Designing a minibinder for a Ruegeria helix-turn-helix domain

The surface this binder covers runs from the target's N-terminal segment across neighboring helices, mixing leucines and other nonpolar residues with polar side chains. The target is an antitoxin Xre-like helix-turn-helix domain-containing protein from Ruegeria.

Target sequence: MSYSVRTIVILNDIKPGKFKDLEQARIDLGLTVKDLADLLQVSEATVYRAKKAPNKKLTPLESLLLGHLRENYLRPLSLA

The starting binder has 90 residues and meets the target mainly through its first two helices: SEEEELEEFIAVIIKMLRKLLKISRSSSLRIAVMALSLASRLLEIIENSGVMDMISKKHRKELEKISDEVEDEMKEVKKEIAEEKKKANQ

Folding the sequences together gives this model.
Amino acid sequence: MSYSVRTIVILNDIKPGKFKDLEQARIDLGLTVKDLADLLQVSEATVYRAKKAPNKKLTPLESLLLGHLRENYLRPLSLA
Amino acid sequence: SEEEELEEFIAVIIKMLRKLLKISRSSSLRIAVMALSLASRLLEIIENSGVMDMISKKHRKELEKISDEVEDEMKEVKKEIAEEKKKANQ
């Protein structure tokens, strides 16, 4: 499985993460497991299985979602 | 070839984007905003990578169409959120 240089650049612009971080973001935002599964385009069963392996590295899409949620929905609201 | 691999990768991205648009149309307003924002972020990454000039005209046009749809859908969802807030204040 090899990718072009451009494909690798696209993938490397996405910061890596772990499932426990994505699961914590889900909880902090009050999203259901179904909501997360929909956004990741996987089954709920896939999310429940991932919860049992919290240190598993995220796929690029999962990492993109985590970064997006943190930057746009979690980070700047602490001191209003 | 590298060109064929890039075209296959972009085809997968287009599928992801189309599914995010589907999710935005069939989900709660909160999830719709998240799906559209994620699609917009992915489009931004693709545009900034320099691949738009390296892929087929077909895929470039499809990505441009999707970008327009995401923008239009986000405007509509934000309008619906504003209407729900007015109703809740009555």
């Amino acid at each position: 499985m090899s990718y072009s240089v451009r494909t690798i650049v696209i993938l490397n612009d996405i910061k890596p993460g772990k499932f426990k971080d994505l699961e914590q973001a889900r909880i902090d935002l009050g999203l259901t497991v179904k909501d997360l599964a929909d956004l990741l385009q996987v089954s709920e069963a896939t999310v429940y299985r991932a919860k049992k392996a919290p240190n598993k590295k995220l796929t690029p899409l999962e990492s993109l979602l985590l970064g997006h949620l943190r930057e746009n929905y979690l980070r700047p609201l602490s001191l209003a | 070839s590298e060109e064929e691999e890039l075209e296959e990768f972009i085809a997968v991205i287009i599928k992801m984007l189309r599914k995010l648009l589907k999710i935005s149309r069939s989900s709660s307003l909160r999830i719709a905003v998240m799906a559209l924002s994620l699609a917009s972020r992915l489009l931004e990454i693709i545009e900034n990578s320099g691949v738009m000039d390296m892929i087929s005209k077909k895929h470039r046009k499809e990505l441009e169409k999707i970008s327009d749809e995401v923008e239009d859908e986000m405007k509509e969802v934000k309008k619906e959120i504003a209407e729900e807030k007015k109703k809740a204040n009555q």

Every structure and outcome here is a computed prediction, with no experiment behind it. A script chooses the mutations, all in the binder, and each candidate is compared with the working design, the best so far.

What does I23A do in the first helix? It comes out ahead in the prediction and becomes the working design. Isoleucine lay against the target's D38, whereas alanine meets Q41, and binder L20 gains contact with target L61. Removing a branched side chain may let this helix settle more comfortably.

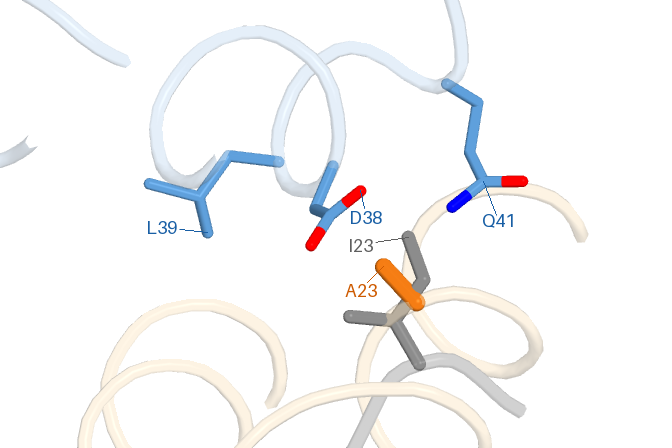
I23A near target D38, L39 and Q41, with the old side chain gray, the new one orange and target residues blue. In every panel, a dashed line is a polar contact in that particular model; only those that persist from model to model count as bonds in the text.

How does A35I fare in the second helix? The prediction is about level, so alanine stays. Isoleucine rests against the target's L39, which alanine only grazed, but binder L20 loses target L61, possibly offsetting the gain.

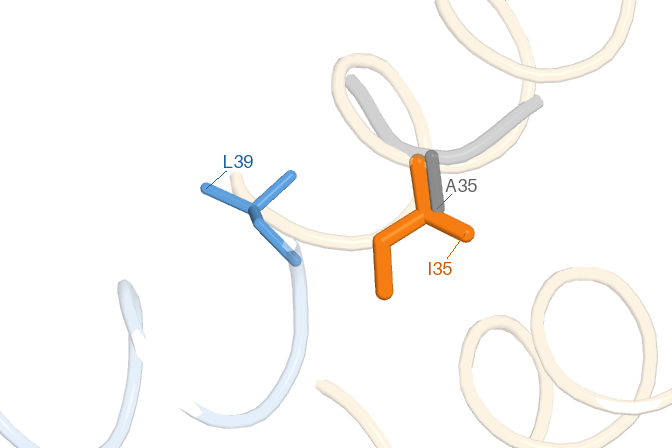
A35I beside target L39.

Does E2Q matter, at the start of the first helix? It makes no real difference and is dropped. Glutamate and glutamine both lie against the target's S4, suggesting that this contact needs no charge.

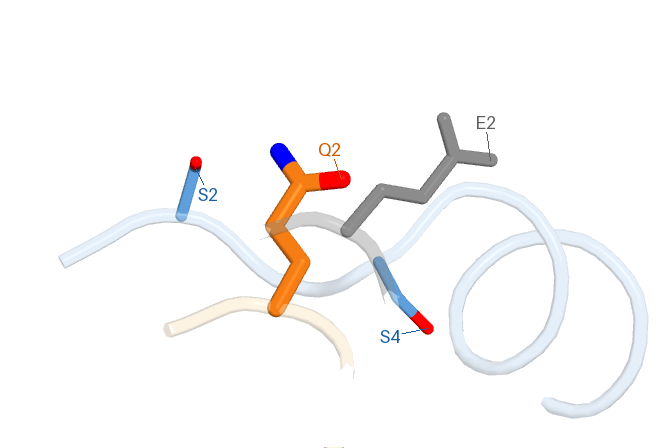
E2Q with target S2 and S4.

What about A23Q/S26Y/M54K? This candidate ties, and the working design stands. Glutamine hydrogen-bonds to the target's D38, while the loop tyrosine finds no lasting partner. Lysine replaces methionine's contact with target R6 by a nearby like charge, so gains and losses may cancel.

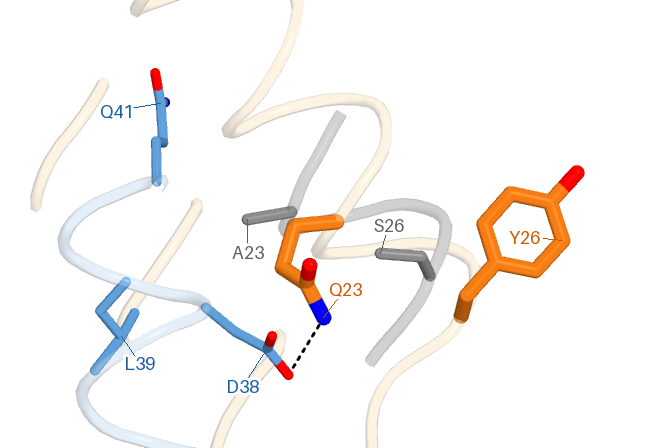
A23Q and S26Y with target D38, L39 and Q41.

Does L6I/L20A/S26H change the picture? The prediction hardly moves, and none is kept. Isoleucine only brushes the target's S4 and T7, histidine has no stable contact, and alanine gives up target L61. The leucine at binder position 20 seems dispensable here.

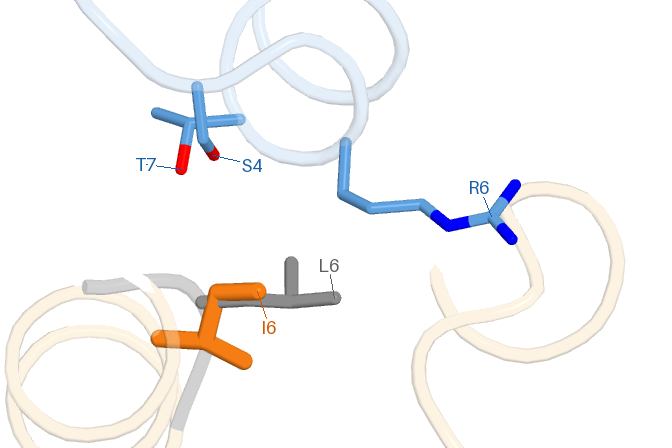
L6I near target S4, R6 and T7.

How does K19F/V51I/M54L compare? It comes out behind and is discarded. The new side chains keep the old target partners: Q41 for position 19, R6 and I10 for 51, and R6 for 54. Elsewhere, binder F9, L20 and A23 lose contacts, hinting at a shifted first helix, though no single mutation can be blamed.

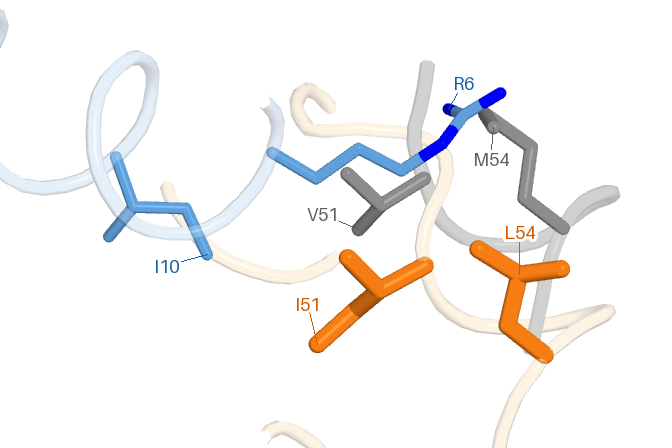
V51I and M54L beside target R6 and I10.

And L20F/K22M/L38M? The result is a draw, leaving the working design unchanged. Phenylalanine keeps the target's L61, while M22 loosens the contact with target Q41. M38 retains target L64, L65 and H68, as might be expected of a flexible, nonpolar substitute for leucine.

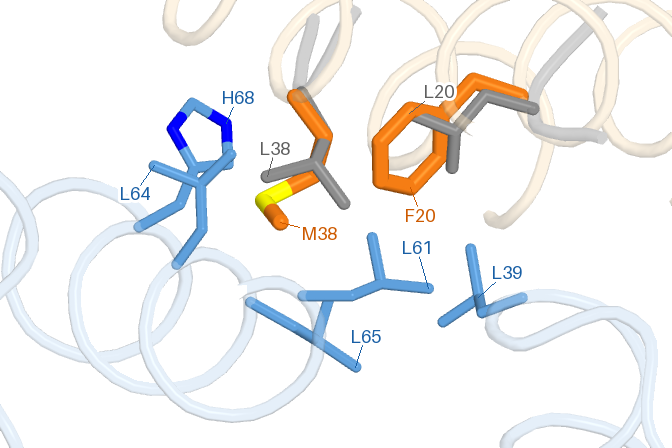
L38M and L20F with target L39, L61, L64, L65 and H68.

What happens with E3Q/M16R/I45V? The prediction puts it ahead, and all three carry forward. Position 3 has no steady target contact either way. Arginine lies along the target's Q41 and L61, where methionine met P60 and L61, and valine trades target I10 and D13 for L64. Binder I13 and V33 also gain target L61 and Y73, respectively, so the benefit may come from broader repacking.

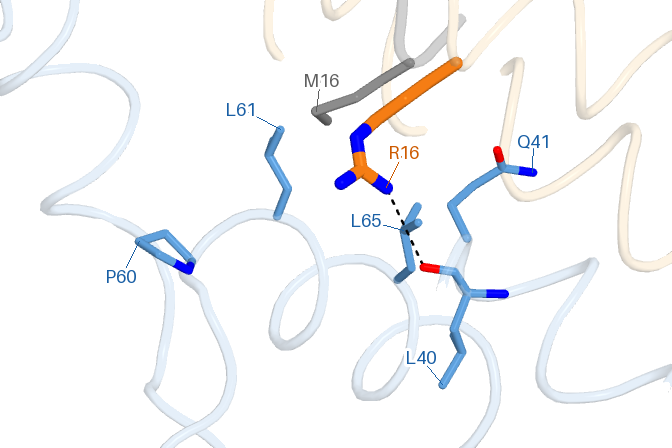
M16R with target L40, Q41, P60, L61 and L65.

What does A23L do at this point? It comes out ahead and joins the working design. Alanine had lost steady contact with the target, whereas leucine reaches both D38 and L39, and binder I31 regains target L39. The original isoleucine met only D38, so leucine's shape, with its branch farther from the backbone, probably suits this spot better.

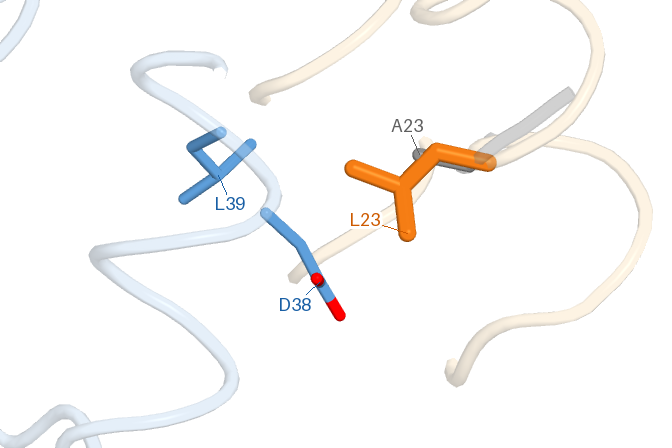
A23L beside target D38 and L39.

Where does R16M/L23I/K85E land? Far behind in the prediction, so it is set aside. Methionine keeps the target's Q41 and L61, and position 85, in the third helix, has no steady target contact before or after. Isoleucine loses target L39, as does binder L38, and binder S37 loses a hydrogen bond to target H68. Poorer packing around L39 is a plausible cause, but the mutations are not separated.

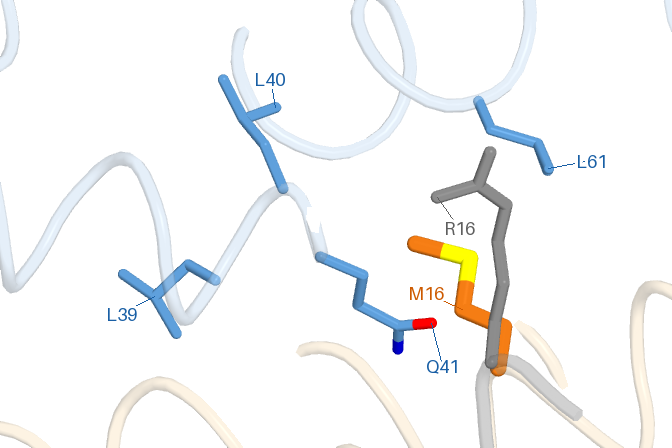
R16M with target L39, L40, Q41 and L61.

Does E5Q make a difference? The candidate comes out about even and is not adopted. Glutamate touched the target's S2 and Y3, and glutamine adds hydrogen bonds to S2 and the S4 backbone. Bonds at an exposed edge compete with water, which may explain the lack of benefit.

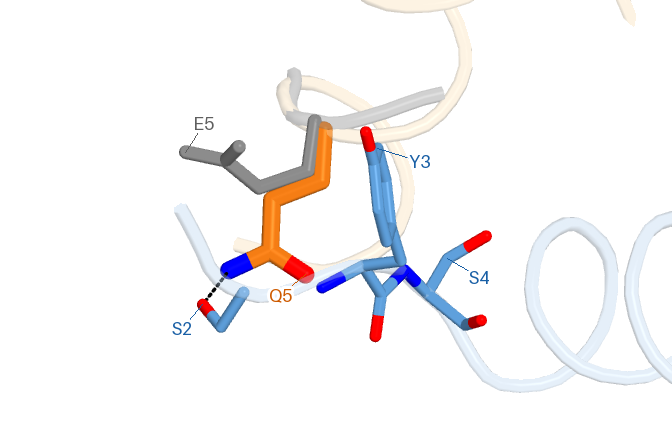
E5Q with target S2, Y3 and S4.

How does F9Y/L38V/L42F turn out? It falls well behind and is rejected. Tyrosine loses phenylalanine's contacts with the target's T7 and L11, and the shorter valine no longer reaches target L39 or H68. F42 meets target L61 and L64 instead of L65. Any of these could disturb the nonpolar center of the interface.

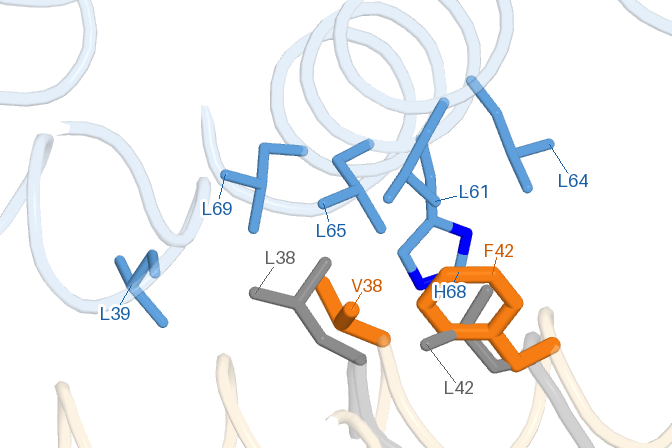
L38V and L42F among target L39, L61, L64, L65, H68 and L69.

What of M34L on its own? The prediction places it behind, so methionine remains. Leucine keeps the target's L31 and L39 but loses L69 and Y73. Methionine's longer, unbranched chain appears better able to span this hydrophobic pocket.

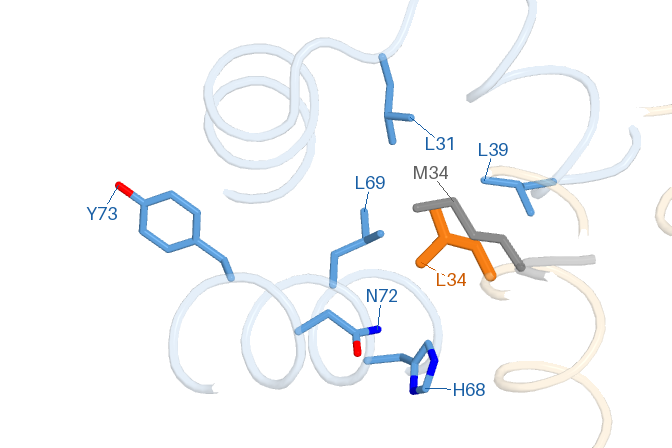
M34L with target L31, L39, H68, L69 and Y73.

What comes of R16Q/L20A/L23Q? This candidate trails by a wide margin and is dropped. Q16 keeps a backbone hydrogen bond with the target's Q41 but loses L61, A20 only skims that same Q41, and Q23 keeps target D38 without L39. Binder S37 also loses hydrogen bonds to target H68 and Y73. L20A and a glutamine at 23 each appeared in earlier ties, so the damage may depend on the combination or the changed background.

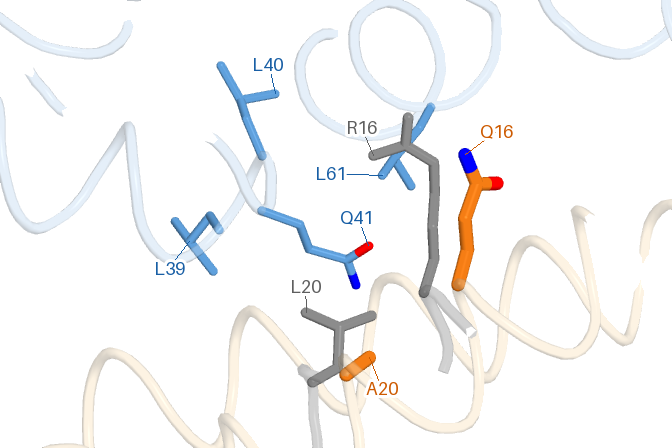
R16Q and L20A near target L39, L40, Q41 and L61.

How does V12I/R16M/R41K do? It comes out ahead in the prediction and becomes the working design. Isoleucine just reaches the target's L61, methionine keeps Q41 and L61, and lysine keeps L64 and H68. Such similar contacts do not explain the gain. Still, R16M appears here too, which suggests it was not by itself responsible for the setback with R16M/L23I/K85E.

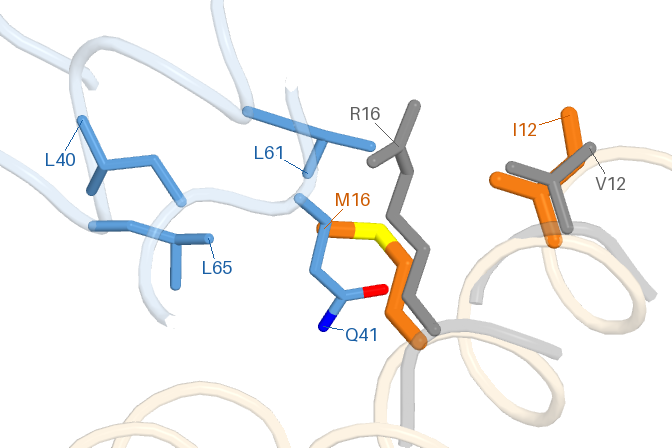
R16M and V12I with target L40, Q41, L61 and L65.

What is the effect of L42W? It lands far behind, and leucine stays. Tryptophan leaves the target's L65 for I14, L61 and L64, while binder I13, I31 and V33 lose target contacts. The bulky ring probably pushes the surfaces out of register, consistent with the poor showing of the candidate carrying phenylalanine here.

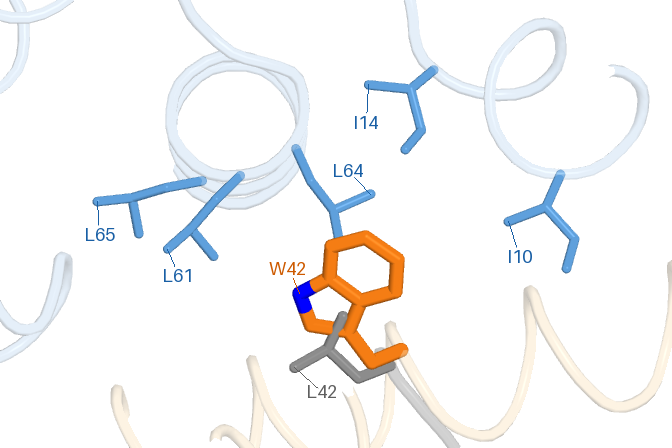
L42W among target I10, I14, L61, L64 and L65.

The best design overall is the one produced by V12I/R16M/R41K. It differs from the start by E3Q/V12I/I23L/R41K/I45V, with position 16 back at methionine. It comes out far ahead of the starting binder in the prediction, with a confidently modelled interface.

Final sequence: SEQEELEEFIAIIIKMLRKLLKLSRSSSLRIAVMALSLASKLLEVIENSGVMDMISKKHRKELEKISDEVEDEMKEVKKEIAEEKKKANQ

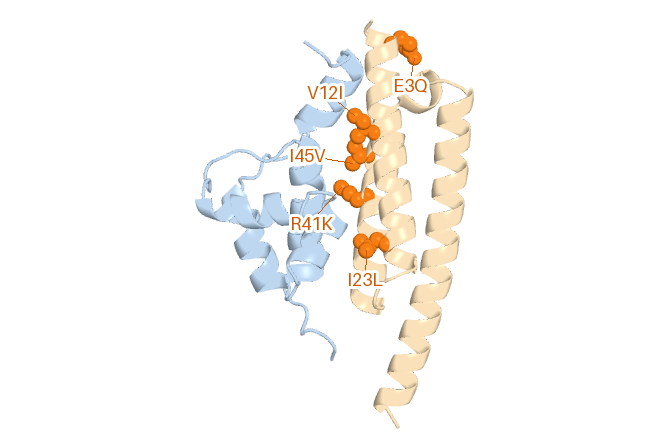
The final complex, with the target pale blue, the binder pale orange and side chains that differ from the start as orange spheres.

For this target, the predictions favor well-fitted nonpolar side chains over added bulk. The binder's second helix wants methionine at 34 to span target L31, L39, L69 and Y73, leucine or possibly methionine at 38 against L65 and H68, and leucine at 42 against L65. Binder S37 supplies hydrogen bonds to target H68 and Y73.

On the first helix, the favored arrangement has phenylalanine at 9 against target T7, I10 and L11, a long methionine or arginine at 16 across Q41 and L61, and leucine at 23 reaching D38 and L39.

The predictions argue against tryptophan at binder position 42 and leucine at 34. Tyrosine at 9, valine at 38, phenylalanine at 42 and glutamine at 16 are suspect too, though each was tried only alongside other mutations. Extra hydrogen bonds at the edges bring no evident predicted gain.